# Fitting a nanobody to a YcfA family protein

The surface this nanobody covers is mostly one helix, with charged and greasy side chains side by side, and a neighbouring patch near the C-terminus. It belongs to a YcfA family protein from an Anaerolineae bacterium, and the sequence shown may be only one domain.

Target: MRWKNIKARDLQILIGKLDLKDGKNRSAPHRKYWYYLDGKKHHRITLPNIHGGSGSISTGFLQKIRNQLSVTNPQFIDLINCPLSAKEYEKIIRNK

Starting nanobody: EVQLVESGGGLVQAGGSLRLSCVASGITISDSAMAWYRQPPGNERDWVATILDDRKFYADSVKGRFTVSRDNAKNTLYLQMNSLEPEDTATYYCWDALRNIWGQGTLVTVSS

Modelled complex:
Amino acid sequence: MRWKNIKARDLQILIGKLDLKDGKNRSAPHRKYWYYLDGKKHHRITLPNIHGGSGSISTGFLQKIRNQLSVTNPQFIDLINCPLSAKEYEKIIRNK
Amino acid sequence: EVQLVESGGGLVQAGGSLRLSCVASGITISDSAMAWYRQPPGNERDWVATILDDRKFYADSVKGRFTVSRDNAKNTLYLQMNSLEPEDTATYYCWDALRNIWGQGTLVTVSS
Repeated sequence: MRWKNIKARDLQILIGKLDLKDGKNRSAPHRKYWYYLDGKKHHRITLPNIHGGSGSISTGFLQKIRNQLSVTNPQFIDLINCPLSAKEYEKIIRNK
Repeated sequence: EVQLVESGGGLVQAGGSLRLSCVASGITISDSAMAWYRQPPGNERDWVATILDDRKFYADSVKGRFTVSRDNAKNTLYLQMNSLEPEDTATYYCWDALRNIWGQGTLVTVSS
């Protein structure tokens, strides 16, 4: 899948797969989430509002999300399209 | 109470077909990306298929054989499995991505 086909609603896959926790600081249009490792906040991920979003996401915003996730372009696509598992993501993070 | 309940598993011969169902209660699945995963005996849980709106995605190992669908009026997710192979033997789980909720699973055994 090319990046241009990724929609805001697709990013719910990241929230569920990586068990991201909402930071409670709700700023429209963006929301902050935390990835937890070993029960501790590890890093923050900023996502668009996925509940109202049938809209496109800019390539720049997608690149920022990918950078926050610390993954390559193919890994980012595989997280959203599901082949890359939560366990595989954890291994990526632990190797950094 | 929010629940996802899978059904339709069983024993089937290689080359056969099964249709799995996942009925949701306490939530409306049309809001969510919904997916099927499977856990072969003694192995990790593997992704099988996802449906989000009109878009469907499949693992390479099941493309052309499995079809994910849903009926929003019945609040039900389906997995049609054709041309089953022994390596498809697993417990199949339904997943609601938005809410990170799993069903309890339904066992599929494919005999040669």

All structures and effects here are computed, and none has been checked by experiment. Residues are numbered sequentially along each chain, not by an antibody scheme. Each mutant is built on and compared with the incumbent, the best design so far.

## The CDR loops along the helix

In CDR2, p.Asp53Glu lengthens a side chain that forms a salt bridge with target Arg9. Predicted affinity falls. The mutant cannot be placed reliably, so perhaps the same charge on a longer arm fits poorly in this setting.

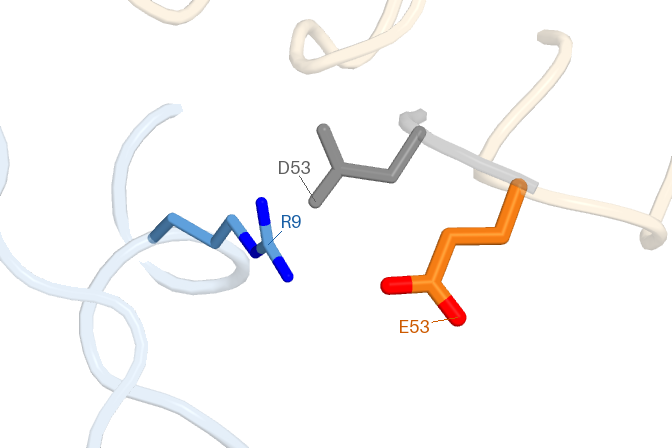
Close-up of p.Asp53Glu by target Arg9, with the old side chain gray, the new one orange and target residues blue. Each close-up shows one of several predicted models, with close polar atoms joined by dashes; the description keeps to bonds found in a majority of the models.

The CDR3 substitution p.Trp95Asp replaces a ring lying against target Gly16 and Lys17. Predicted affinity falls steeply, and no dependable binding mode emerges. Glycine leaves the helix surface open to a broad ring, and a small carboxylate probably cannot cover it, even with a lysine nearby.

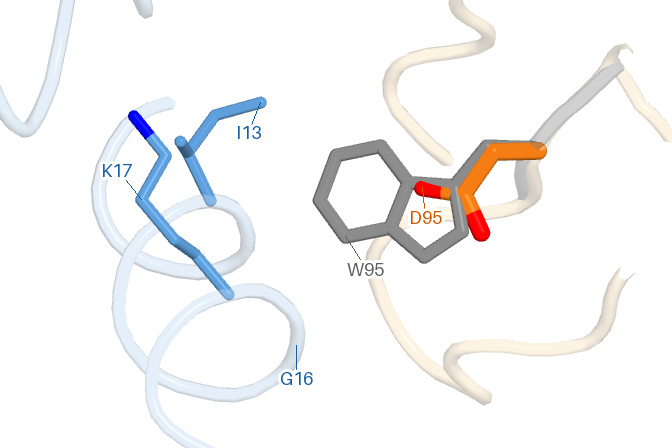
The p.Trp95Asp mutant, laid onto the earlier pose, by target Ile13, Gly16 and Lys17.

In CDR1, p.Ala33Thr enlarges a residue that touches target Gln12 and Ile13 and makes a backbone hydrogen bond with Gln12. Predicted affinity falls, leaving the pose uncertain. A branched side chain may be too wide this close to the helix.

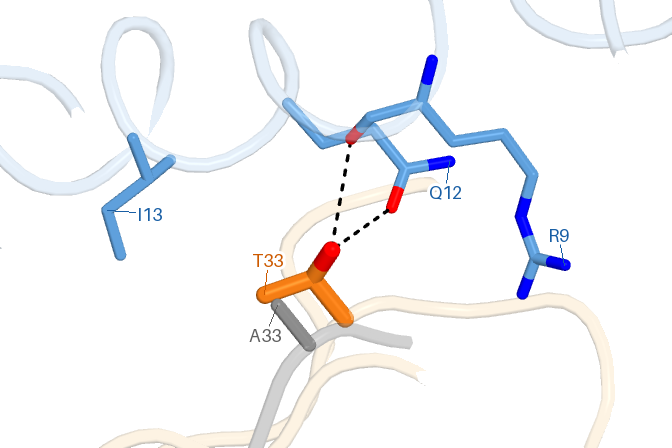
The p.Ala33Thr substitution near target Arg9, Gln12 and Ile13.

With p.Leu98Ile, a CDR3 residue resting on target Gln12 and His51 becomes its isomer. Again predicted affinity falls and the placement is unreliable. Hydrophobicity hardly changes, which suggests that shape matters here.

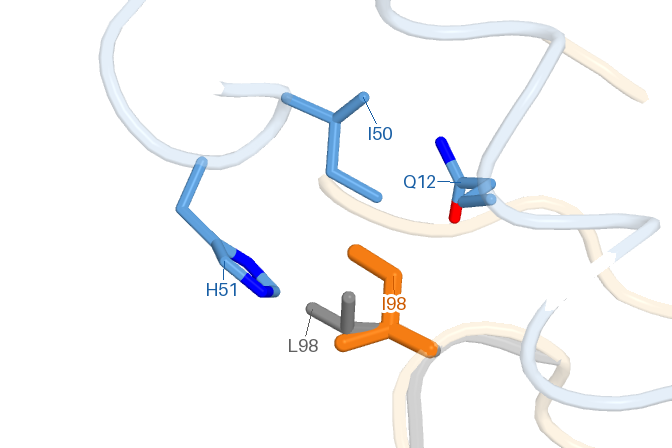
The p.Leu98Ile substitution near target Gln12, Ile50 and His51.

Next, p.Asp31Tyr replaces a CDR1 residue that makes a backbone hydrogen bond with target Arg9. Predicted affinity rises sharply, and this mutant becomes the incumbent. Tyr31 leans on Arg9, and its backbone bond goes to target Gln12. Elsewhere, binder Thr50 bonds to the backbone of target Asn81 and binder Leu52 reaches target Ile13, although binder Asp53 comes close to the like-charged target Asp10. Exchanging a charge for a larger, uncharged side chain seems to reseat the whole binder.

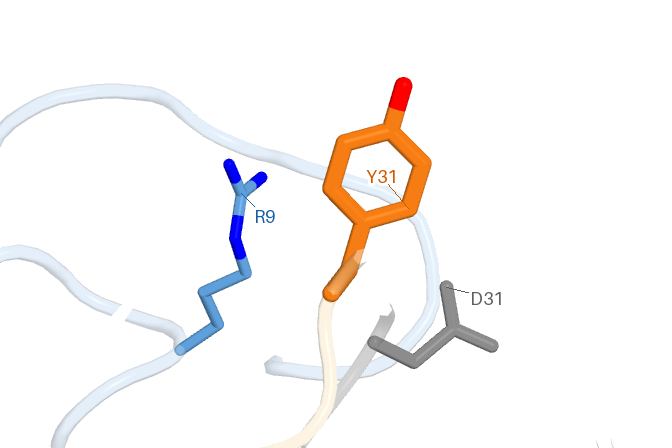
The p.Asp31Tyr substitution by target Arg9, with the old binder laid onto the new pose.

The substitution p.Leu98Pro alters a leucine that now touches target Gln12 and Ile15. Predicted affinity rises, so proline is carried forward. It keeps only the Gln12 contact, while binder Phe57 gains one with target Met1. Proline restricts the backbone and may hold CDR3 in a suitable shape.

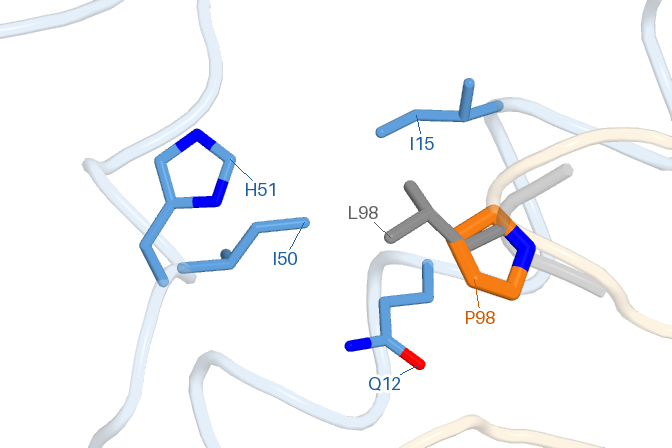
The p.Leu98Pro substitution among target Gln12, Ile15, Ile50 and His51.

## CDR2 and CDR3 across the wider surface

The mutant p.Arg55Tyr + p.Trp95Leu + p.Pro98Asn changes both loops. Binder Arg55 forms a salt bridge with target Asp10 and bonds to the backbone of target Asn5. Trp95 covers target Ile13, Gly16 and Lys17, and Pro98 meets Gln12. Predicted affinity falls heavily, with no trustworthy pose. A charge pair, a broad ring and a backbone restraint vanish together, so the blame cannot be divided.

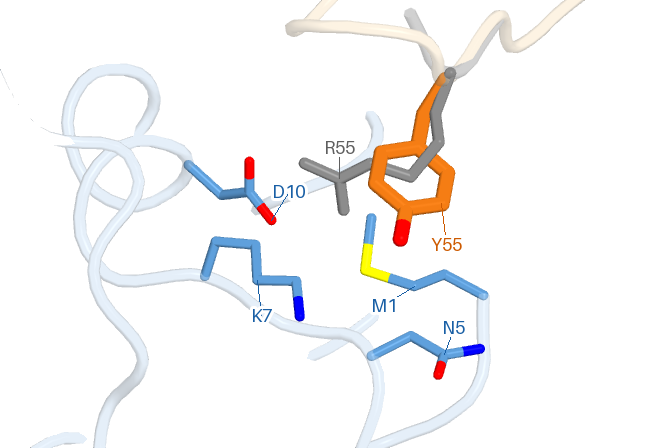
The p.Arg55Tyr substitution, laid onto the earlier pose, near target Met1, Asn5, Lys7 and Asp10.

In CDR2, p.Phe57Leu trims a side chain touching target Met1 and Asn81. Predicted affinity holds level, and the incumbent stays. Leucine keeps only Asn81, to which binder Arg55 now bonds. Binder Asp53 reaches target Lys7 and trades its repulsion with Asp10 for a backbone hydrogen bond. Either the Met1 contact matters little or these adjustments offset its loss.

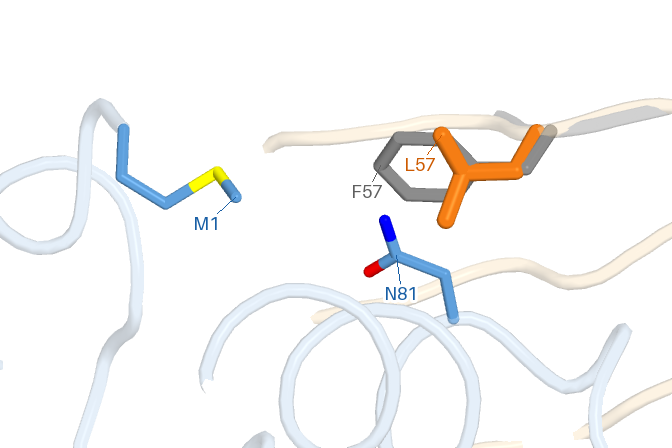
The p.Phe57Leu substitution by target Met1 and Asn81.

## CDR1 and CDR3 on the helix face

The mutant p.Tyr31Phe + p.Ala33His + p.Ala35Gly reworks CDR1. Tyr31 lies against target Arg9, Ala33 against Ile13, and both make backbone bonds with Gln12; Ala35 only grazes target Cys82. Predicted affinity falls a long way, and the pose is unresolved. Crowding by histidine is plausible, but this mutant cannot separate it from the other changes.

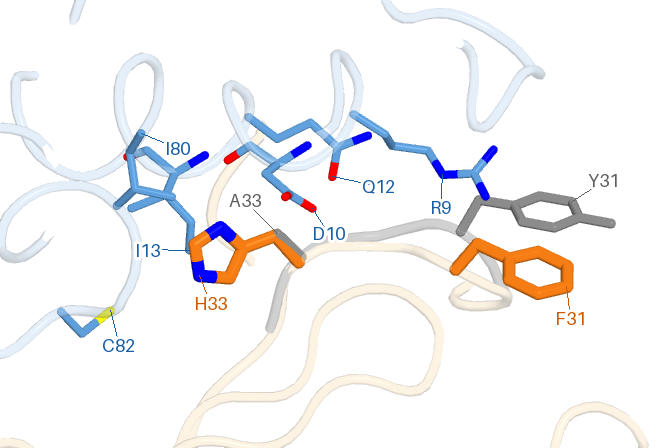
The p.Ala33His and p.Tyr31Phe substitutions, laid onto the earlier pose, near target Arg9, Gln12 and Ile13.

In CDR3, p.Asn100Gln extends an amide that sits against target Gly16 and hydrogen-bonds to its backbone and to target Asp19. Predicted affinity falls drastically, with no convincing placement. Hydrogen bonds demand precise geometry, and the extra methylene probably overshoots.

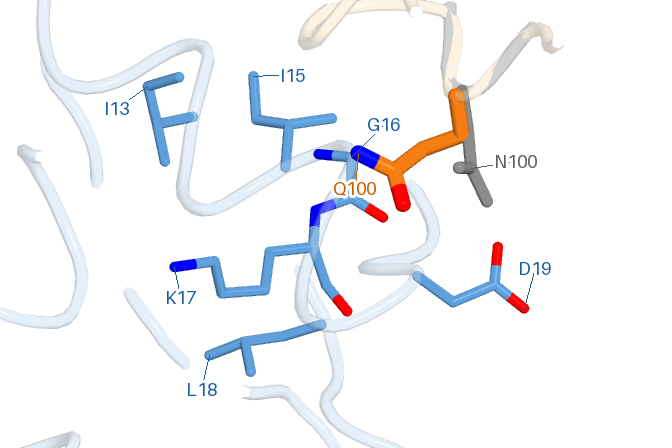
The p.Asn100Gln mutant, laid onto the earlier pose, near target Gly16, Lys17 and Asp19.

The substitution p.Pro98Gln puts a flexible polar residue where proline touches target Gln12. The fall in predicted affinity is large. Yet glutamine keeps that contact and bonds to target His51, and binder Ala97 also reaches Gln12, though binder Phe57 leaves target Met1. These contacts do not explain the drop; losing proline's rigidity might.

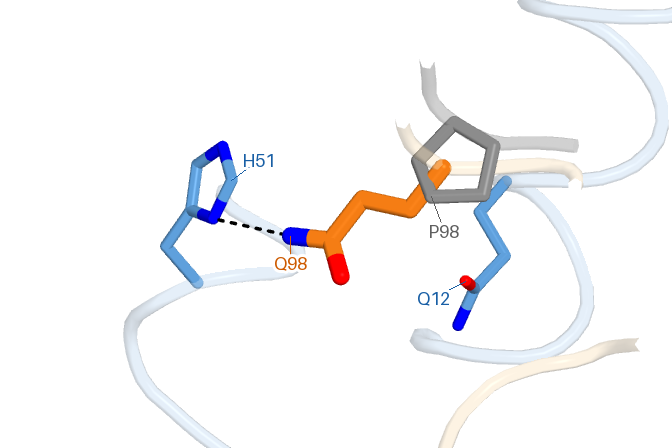
The p.Pro98Gln substitution by target Gln12 and His51.

With p.Tyr31Leu, an aliphatic side chain replaces the ring lying on target Arg9. Predicted affinity is essentially unchanged, and tyrosine stays. Leucine gives up Arg9 but keeps the backbone bond with target Gln12. The earlier gain therefore probably owes more to replacing aspartate with a sizeable uncharged residue than to the ring itself.

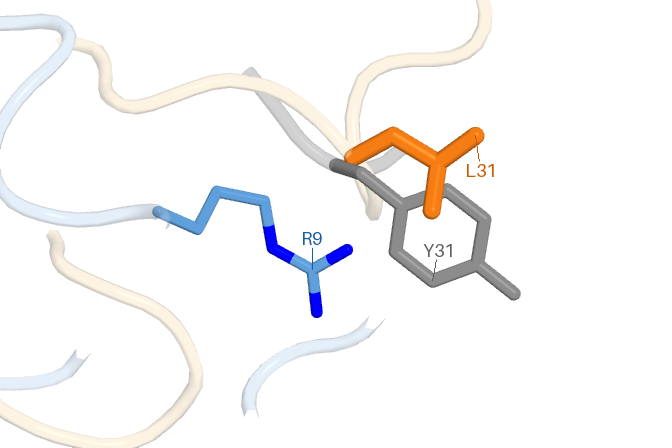
The p.Tyr31Leu substitution by target Arg9.

## CDR2 and CDR1 around Arg9 and Asp10

The substitution p.Asp53Gln neutralizes a residue that pairs with target Arg9 but sits near target Asp10. Predicted affinity falls. Glutamine merely brushes Arg9, and binder Tyr31 loses its bond with target Gln12. The salt bridge appears worth more here than relief from repulsion.

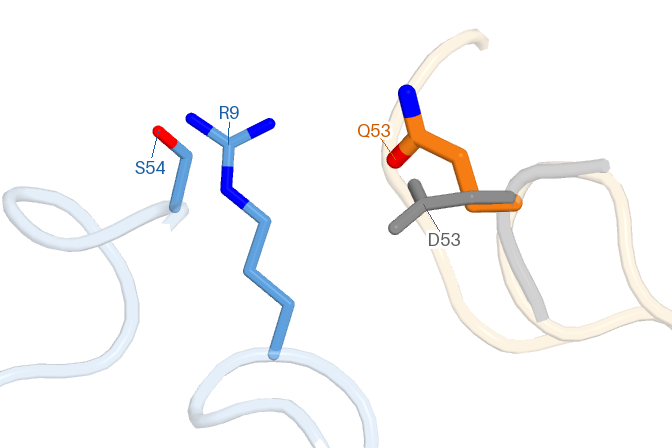
The p.Asp53Gln substitution by target Arg9 and Ser54.

The mutant p.Thr50Val + p.Asp53Glu + p.Phe57Leu remodels CDR2. Thr50 touches target Cys82 and bonds to the Asn81 backbone, Asp53 pairs with Arg9, and Phe57 meets Met1 and Asn81. Predicted affinity rises, and all three substitutions enter the incumbent.

Val50 keeps Cys82 without the hydrogen bond, and Leu57 keeps Asn81. Glu53 lies against target Lys7, Arg9 and Ser54, bonds to Ser54, and makes a backbone bond with Asp10, whose charge remains close. Binder Asp54 gains a salt bridge with target Lys7, while binder Arg55 settles against target Asn5 and bonds to Asn81. Alone, Leu57 is neutral and Glu53 hurts the starting design, so the benefit may come from valine, the combination or the altered background.

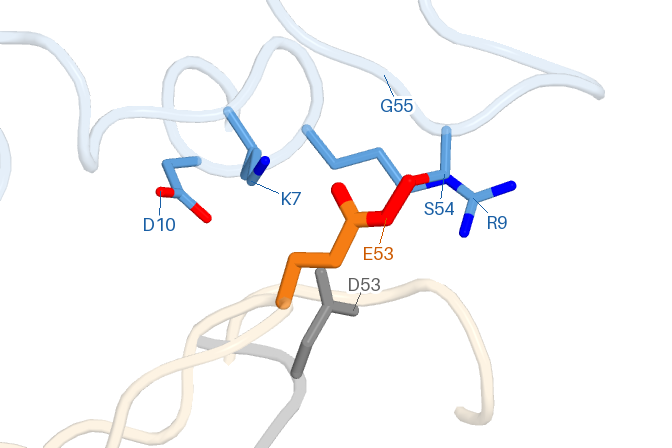
The p.Asp53Glu substitution among target Lys7, Arg9, Asp10, Ser54 and Gly55.

In CDR1, p.Ala33Ser adds a hydroxyl to the residue that touches target Ile13 and makes a backbone bond with Gln12. Predicted affinity stays about the same, and alanine is retained. Serine preserves those contacts and adds hydrogen bonds to Gln12 and the Arg9 backbone, which may only repay the cost of taking its hydroxyl out of water.

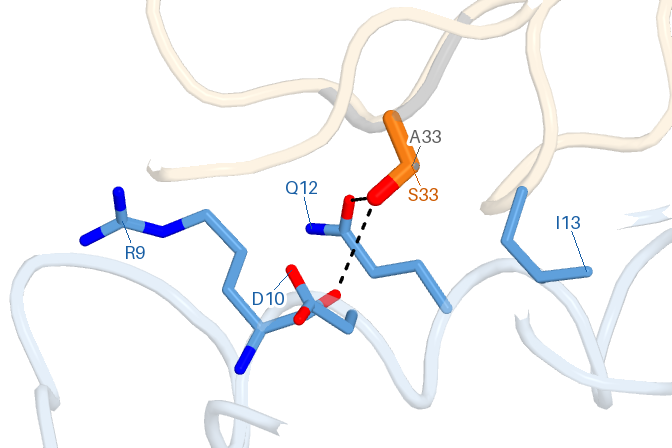
The p.Ala33Ser substitution among target Arg9, Asp10, Gln12 and Ile13.

On its own, p.Ala33His places a ring at that same contact with target Gln12 and Ile13. Predicted affinity falls sharply, and no credible pose is found. Taken with threonine and serine, this suggests a tight size limit.

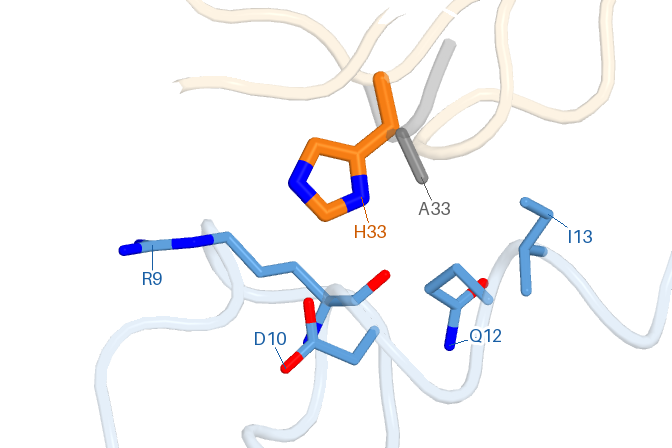
The p.Ala33His substitution among target Arg9, Asp10, Gln12 and Ile13.

## The whole interface

The best design carries p.Asp31Tyr + p.Thr50Val + p.Asp53Glu + p.Phe57Leu + p.Leu98Pro. Its interface is modelled with confidence, and its predicted affinity is far above that of the start.

Final nanobody: EVQLVESGGGLVQAGGSLRLSCVASGITISYSAMAWYRQPPGNERDWVAVILEDRKLYADSVKGRFTVSRDNAKNTLYLQMNSLEPEDTATYYCWDAPRNIWGQGTLVTVSS

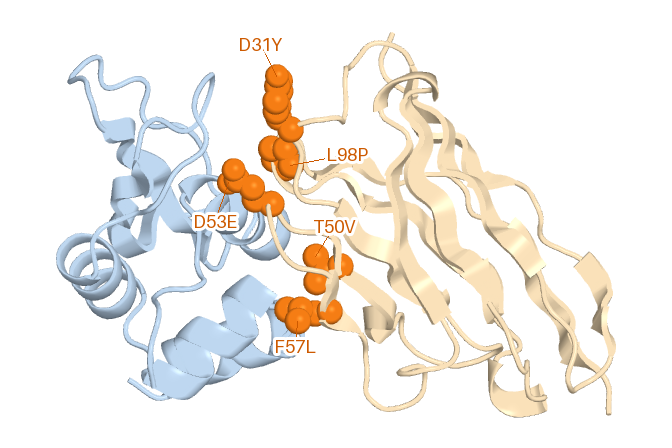
The final complex, target pale blue and binder pale orange, with side chains that differ from the start as orange spheres.

Along the target's helix, the predictions favor a sizeable uncharged residue at binder position 31, tyrosine or leucine, and a small one at 33, alanine or serine. In CDR3 they favor Trp95 over target Ile13, Gly16 and Lys17, Pro98 against Gln12, and the short amide of Asn100 reaching Gly16 and Asp19.

For CDR2, the favored design has acidic residues at 53 and 54 near target Arg9 and Lys7, with Arg55 facing Asp10. Glutamate at 53 is supported only alongside Val50 and Leu57, which join framework Trp47 on the target's Asn81 to Pro83 patch.

The predictions argue against branching or bulk at 33, aspartate at 31 or 95, glutamine at 53, 98 or 100, and isoleucine at 98. They also caution against trading a good fit for an extra hydrogen bond.